User: The target is an acyl carrier protein from Paenibacillus.

Target sequence: MEHSEAAVLIRGFIGKHLVVFDDDATFTDEDHIFQMGFVNSLFAMEMVGFVEREFGITVEGDDLDIANFSSVRNILRFVEQKRTVM

Starting nanobody, numbered sequentially like the target: QVQLVESGGGLVQAGGSLRLSCTASGRTDSIEIMAWFRQAPGKERDRVSAIEWSDGSTWYHDSVKGRFTISRDNAKNTVYLQMNSLKPEDTAVYYCAALAIDPDRPTKFSIYWGQGTQVTVSS

The two are predicted to dock like this:
Amino acid sequence: MEHSEAAVLIRGFIGKHLVVFDDDATFTDEDHIFQMGFVNSLFAMEMVGFVEREFGITVEGDDLDIANFSSVRNILRFVEQKRTVM
Amino acid sequence: QVQLVESGGGLVQAGGSLRLSCTASGRTDSIEIMAWFRQAPGKERDRVSAIEWSDGSTWYHDSVKGRFTISRDNAKNTVYLQMNSLKPEDTAVYYCAALAIDPDRPTKFSIYWGQGTQVTVSS
Repeated sequence: MEHSEAAVLIRGFIGKHLVVFDDDATFTDEDHIFQMGFVNSLFAMEMVGFVEREFGITVEGDDLDIANFSSVRNILRFVEQKRTVM
Repeated sequence: QVQLVESGGGLVQAGGSLRLSCTASGRTDSIEIMAWFRQAPGKERDRVSAIEWSDGSTWYHDSVKGRFTISRDNAKNTVYLQMNSLKPEDTAVYYCAALAIDPDRPTKFSIYWGQGTQVTVSS
């Protein structure tokens, strides 16, 4: 899967789970979506399932760190790292 | 470290009601949120409802809003899902899930799943 295609899928998934109601709410690939209050803990459960399903990777116990899921950039980096190490 | 045990599933006619329970044991003091998911045959597991531990805020999937109610009994470490006006499309294995934060490493978290309880809604 192309790097840019993966980013589109991740941005779309985050956008579906925003807990803010402002139609103008936007985020960059570098924004920390948990610290900004854009998503909550249910999203963390959903994100782990999404990355496993969508990218065919296994998220292990040591991987369960908000730093891996805190932004589009960090999720992309995590996914690419898991694919490469396999 | 956290065990989740679901109960309350069964067979019910359309329009009927069931109440699911999920009891947490072990290191329950670190739980941030508990949720119900369901998986119908041939489908992926999907979110149903959630309750945040700190403030009791609830969330519901649109397909169950107005029919299902999530609640919590703090004294029993138990979360309930009251399911009313059940439809055949609600037939699934229902799973309880919990997300817990490591108090010593607050960026680290764990996700726990129960074994699931079958809900079957006949027409």

Advisor: Every structure and binding outcome here is computed, not measured.

User: The first candidate is A98R+F109R, in the binder's CDR3. A98 grazes target M45, while F109 sits against target L64, D65, I66 and F69 and forms a backbone hydrogen bond with L64. Would these mutations leave predicted binding unaffected?

Advisor: No, predicted binding drops sharply, and no reliable pose emerges. A charged arginine probably suits the largely nonpolar patch around F109 poorly, though A98R could also be responsible. The starting design remains the reference.

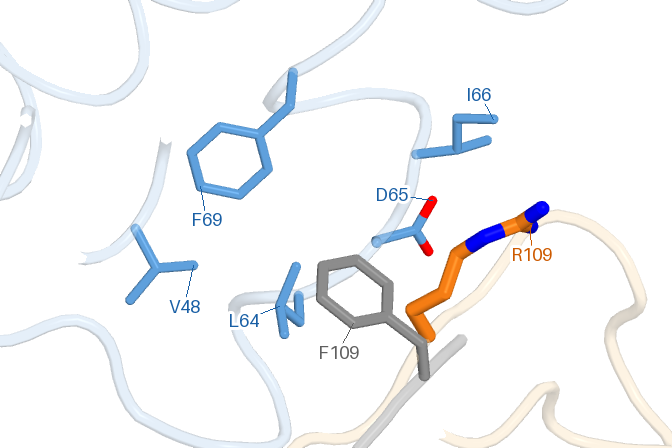
F109R beside target V48, L64, D65, I66 and F69, with the old side chain gray, the new one orange and target residues blue. Each close-up shows one of several predicted models, with close polar atoms joined by dashes; the text goes by what most predictions agree on, which may be fewer bonds.

User: Would A98L+F109Y, which replaces the same two residues, be preferred over the reference?

Advisor: No, the reference is predicted to bind far better, and this candidate has no dependable pose. Tyrosine keeps the ring but may bury a hydroxyl without a partner, or leucine may crowd position 98. The pair can't separate these explanations.

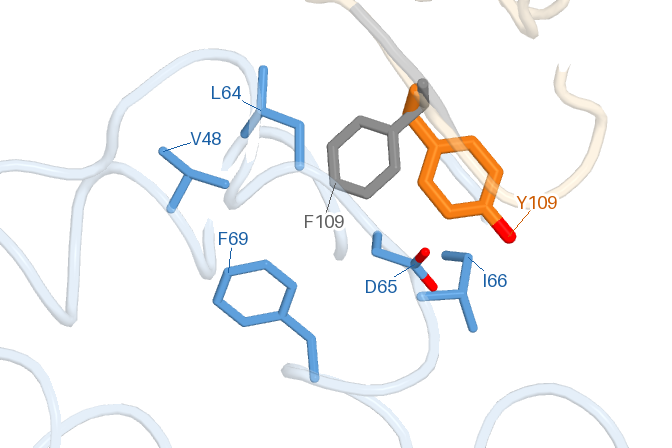
F109Y laid onto the reference pose, near target V48, L64, D65, I66 and F69.

User: Binder E52, in CDR2, only brushes target N40. If E52H were adopted, would it be worth keeping?

Advisor: No, predicted binding declines. Histidine makes just as little contact with N40, and the hydrogen bond from binder R47 to target H17 disappears. The polar ring seems to bring nothing useful here.

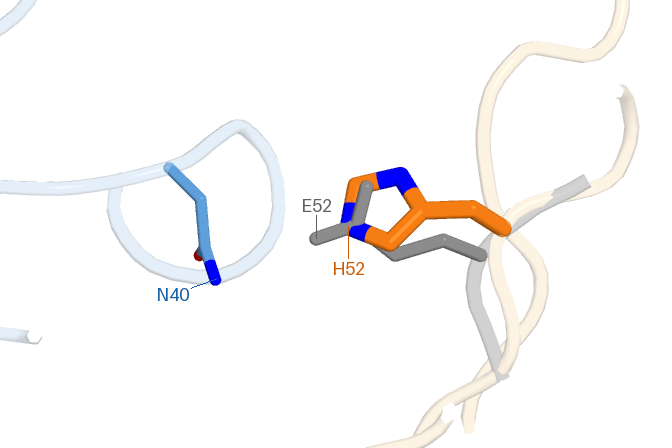
E52H next to target N40.

User: Is predicted binding impaired by E52F, at that same position by N40?

Advisor: Not at all; it's enhanced, and E52F joins the reference. Phenylalanine rests properly against target N40, so a larger, nonpolar ring probably covers this surface better. The bond from binder R47 to target H17 is lost here too, so that loss alone can't explain the histidine result.

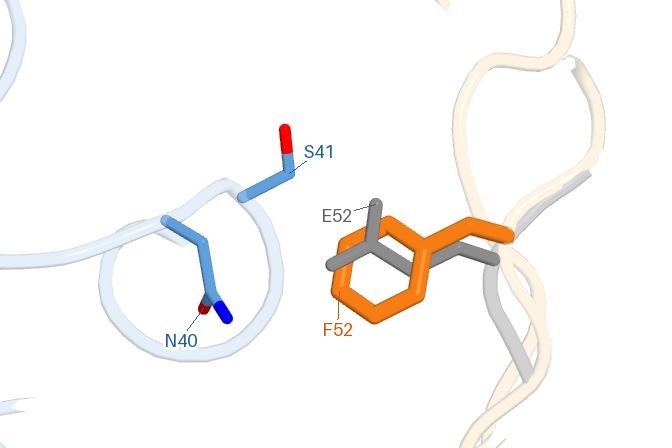
E52F with target N40 and S41.

User: In CDR1, binder E32 lightly touches target S41. Is it true that E32I would make no difference?

Advisor: No, predicted binding falls steeply, with no trustworthy pose. So faint a contact doesn't explain the result. Perhaps a branched, nonpolar side chain disturbs the loop or sits badly in solvent.

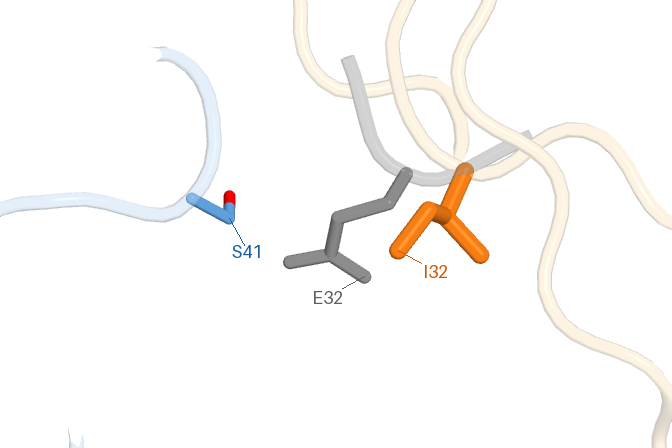
E32I near target S41.

User: Binder L99, in CDR3, leans on target M45, and F109 now touches V48 as well as L64, D65, I66 and F69. Would L99K+F109L be preferred over the reference?

Advisor: No, the reference is far ahead in predicted binding. The binder shifts to a different pose, where K99 hydrogen-bonds to the backbone of target V20 and lies against F21, while L109 just reaches D23. Adding a charge and removing a ring together probably undermines the original nonpolar fit.

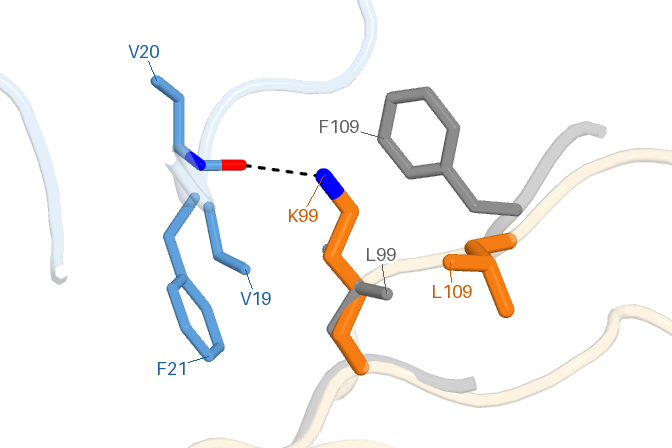
L99K+F109L with the earlier binder laid onto the candidate's pose, showing target V19, V20 and F21.

User: Would A98V be worth keeping, given that the binder's alanine hardly meets target M45?

Advisor: Not especially; predicted binding barely changes, so the alanine stays. Valine is equally marginal at M45, and neighboring binder A97 loses its contact with that residue. Position 98 appears to tolerate a little extra bulk without profiting from it.

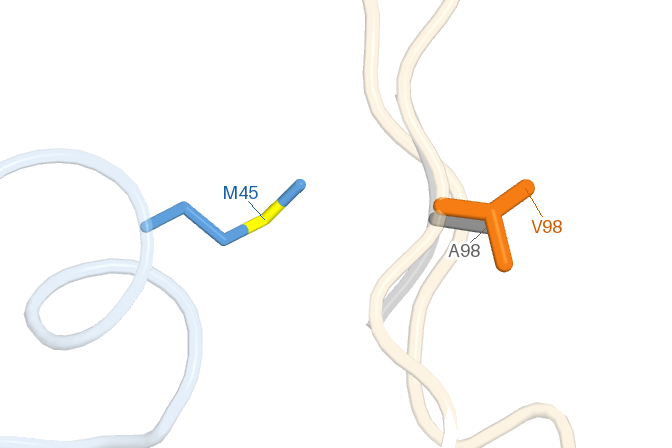
A98V close to target M45.

User: Binder I111, in CDR3, nestles against target M45 and V48. Does I111L impair binding in the predictions?

Advisor: No, it's preserved, though without a gain the reference keeps isoleucine. Leucine holds the same contacts, while binder T107 loses some packing against target I66. A nonpolar side chain of equal size seems to do the same job despite its different branching.

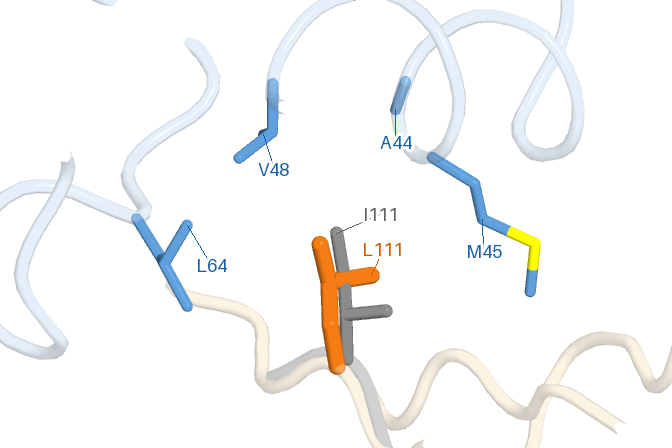
I111L among target A44, M45, V48 and L64.

User: L99V+I111R replaces two binder residues that touch target M45, with I111 also touching V48. Would predicted binding be unaffected?

Advisor: No, it drops a long way, and the pose becomes uncertain. Valine shortens one nonpolar contact and arginine brings charge to the other. Either could plausibly spoil the fit around M45.

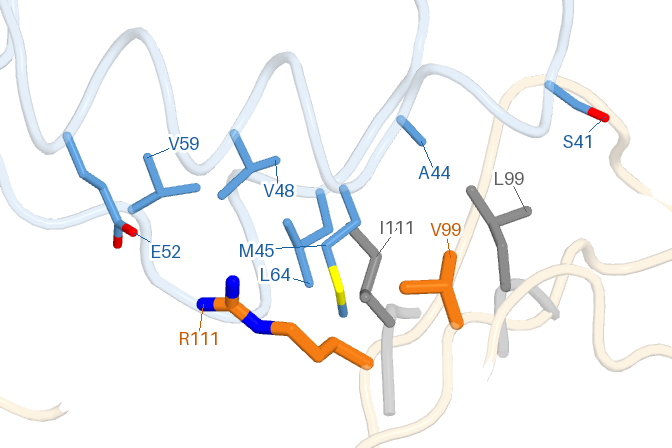
L99V+I111R with the target's S41, A44, M45, V48, E52, V59 and L64.

User: Binder A35, in CDR1, skims target L42 and M45, while F109 occupies the patch around V48, L64, I66 and F69. Would A35W+F109Y be favored over the reference?

Advisor: No, the reference is expected to bind much better, and no convincing pose is found. Tryptophan may be too large for an alanine's space. Both candidates containing F109Y fare badly, which casts suspicion on the hydroxyl, but each carries another mutation that could be the cause.

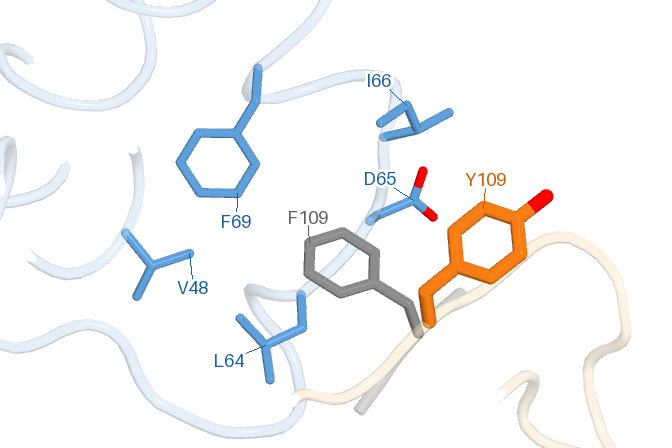
F109Y superimposed on the reference pose, with target V48, L64, D65, I66 and F69.

User: Back at binder I111, against target M45 and V48, would I111V be worth adopting?

Advisor: No, predicted binding declines severely, leaving no reliable pose. Valine is only one carbon smaller, yet leucine is tolerated here, so this position probably needs enough reach to meet both M45 and V48.

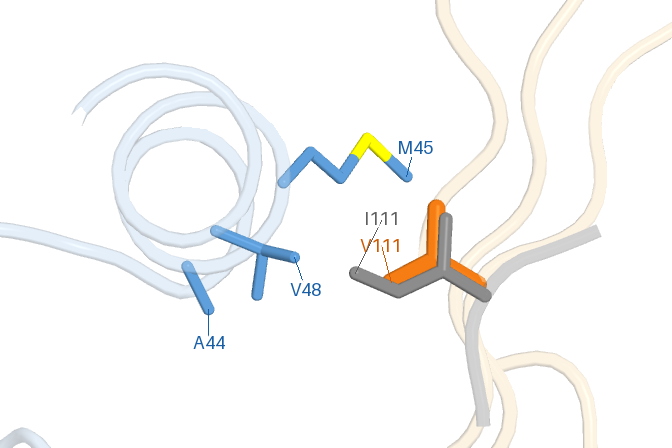
I111V beside target A44, M45 and V48.

User: Binder W59, in CDR2, lies against target L42, and S110, in CDR3, grazes L64. Is predicted binding impaired by W59V+S110Y?

Advisor: No, it improves, and both mutations enter the reference. V59 still contacts L42, and Y110 still only grazes L64. Elsewhere, binder K108 gains hydrogen bonds to the backbone of target G61 and L64, and F109 reaches A44. Some packing is lost, between binder F37, R47 and T107 and target L42, H17 and I66, respectively. The gain may come from CDR3 settling differently, but neither mutation can be credited alone.

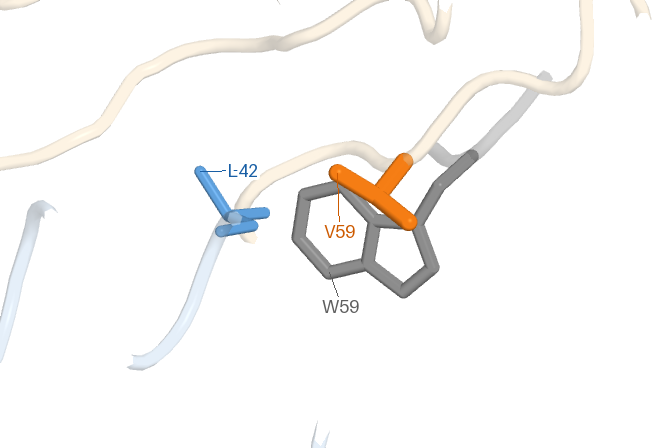
W59V against target L42.

User: Binder T107, in CDR3, hydrogen-bonds to target D65 and pairs backbone to backbone with I66. Would T107S leave things as they are?

Advisor: Yes, predicted binding is essentially unaffected, and threonine is retained. Serine preserves those bonds, although binder F37 loses its packing against target E46. The hydroxyl and backbone seem to matter more than threonine's methyl group.

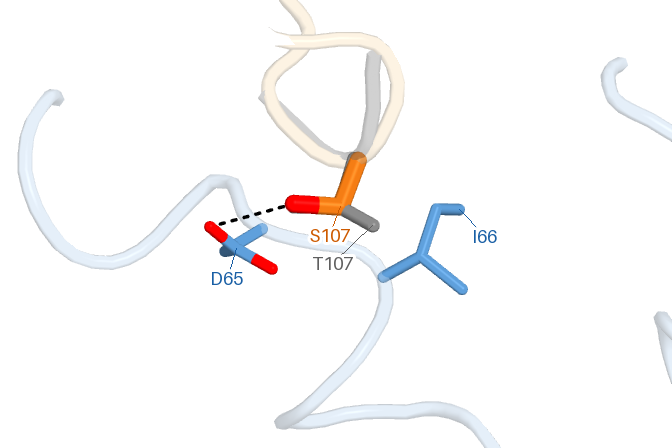
T107S with target D65 and I66.

User: Binder F109 now touches target A44, V48, L64, D65, I66 and F69. Would F109W be preferred over the reference?

Advisor: No, the reference binds far better in the predictions. Tryptophan keeps the backbone bond to L64 and the contacts with A44, I66 and F69, and it reaches target F34, but it gives up packing against V48, L64 and D65. Binder I111 also trades V48 for L64. The larger ring probably fits this pocket poorly and displaces its neighbor.

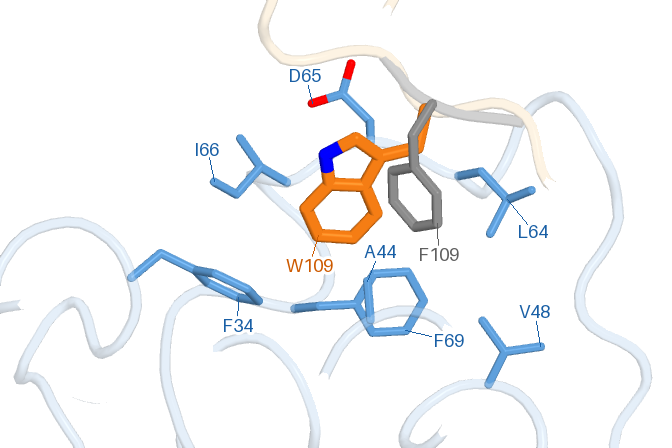
F109W among target F34, A44, V48, L64, D65, I66 and F69.

User: Binder Y110 makes only glancing contact with target L64. If Y110H were adopted, would it be worth keeping?

Advisor: Not especially; computed binding stays about level, so tyrosine remains. Histidine touches L64 just as lightly, which suggests that nothing here depends on tyrosine in particular.

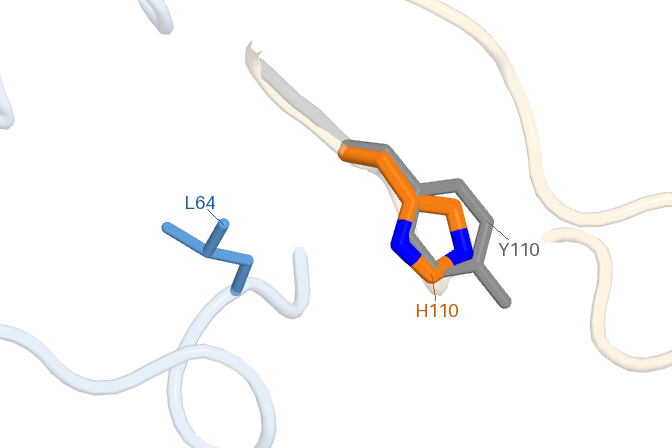
Y110H near target L64.

User: In CDR1, binder I33 rests on target S41 and L42. Does I33L harm predicted binding?

Advisor: Not at all; it's enhanced, and I33L is carried into the reference. Leucine touches the same residues, so the contacts don't explain the gain. Branching farther from the backbone may let it sit more comfortably against this helix.

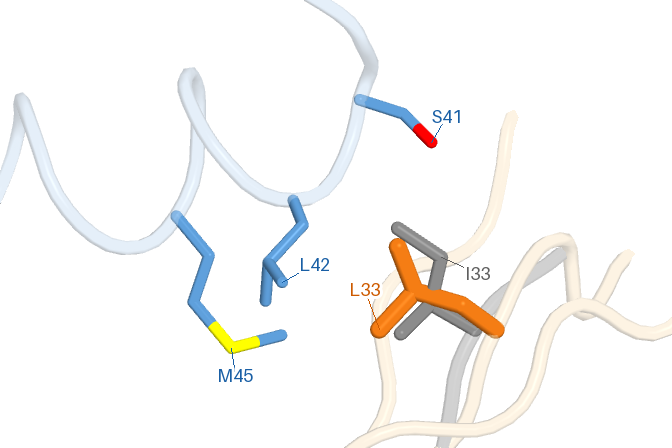
I33L with target S41, L42 and M45.

User: Binder L99 now contacts both S41 and M45 of the target. Is it true that L99W would leave predicted binding unchanged?

Advisor: No, it falls heavily, and no credible pose remains. Tryptophan is also hydrophobic, but it is probably too bulky for the space leucine fills against the helix. The reference keeps L99.

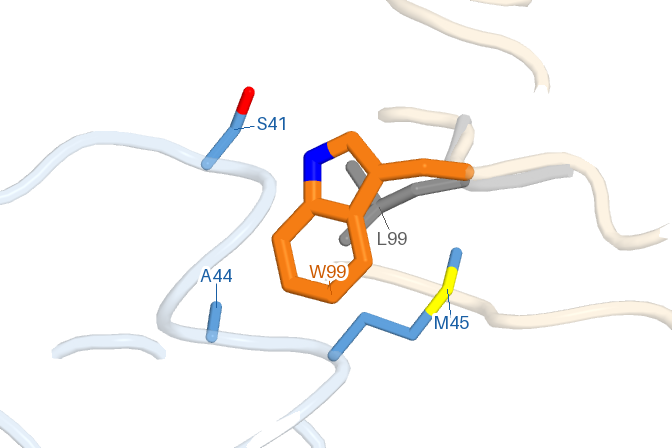
L99W overlaid on the reference pose, with target S41, A44 and M45.

User: Which design comes out best overall?

Advisor: The one carrying I33L+E52F+W59V+S110Y. It is predicted to bind far better than the starting design, and its interface is modelled with confidence.

Final sequence: QVQLVESGGGLVQAGGSLRLSCTASGRTDSIELMAWFRQAPGKERDRVSAIFWSDGSTVYHDSVKGRFTISRDNAKNTVYLQMNSLKPEDTAVYYCAALAIDPDRPTKFYIYWGQGTQVTVSS

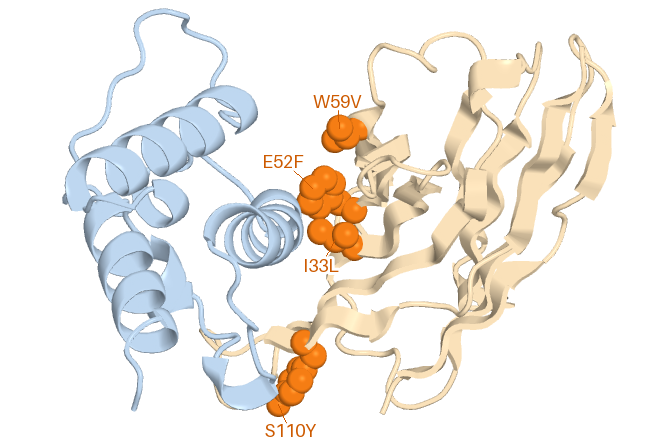
The whole final complex, with the target pale blue, the binder pale orange and the side chains that differ from the start as orange spheres.

User: What does this target want from a binder?

Advisor: The predictions favor closely sized nonpolar side chains at the center of the interface. Binder F109 fills the pocket formed by target A44, V48, L64, I66 and F69. Leucine at binder position 99 and isoleucine or leucine at 111 cover target M45, helped by F37 and A97. Toward target N40, S41 and L42, the preferred binder residues are leucine at 33 and phenylalanine at 52, with A50 and V59 also touching L42. V59 is supported only in combination with S110Y, and histidine serves about as well as tyrosine at 110.

Polar contacts line the edges. Binder position 107 accepts threonine or serine for bonding to target D65, and the backbones of binder 107 and 109 pair with target I66 and L64. Binder K108 bonds to the backbone of target G61 and L64, while binder E44 and R47 form salt bridges with target R53 and E46. Those three binder residues are never mutated, so their importance is inferred from the structure alone.

The predictions argue against tryptophan at binder 99 or 109, valine at 111, histidine at 52 and isoleucine at 32. Charged residues at 98, 99, 109 or 111 also look unfavorable, as do tyrosine at 109 and tryptophan at 35, though that evidence comes only from paired mutations. Around target M45 and the neighboring pocket, the models favor keeping side chains nonpolar and close to their present size.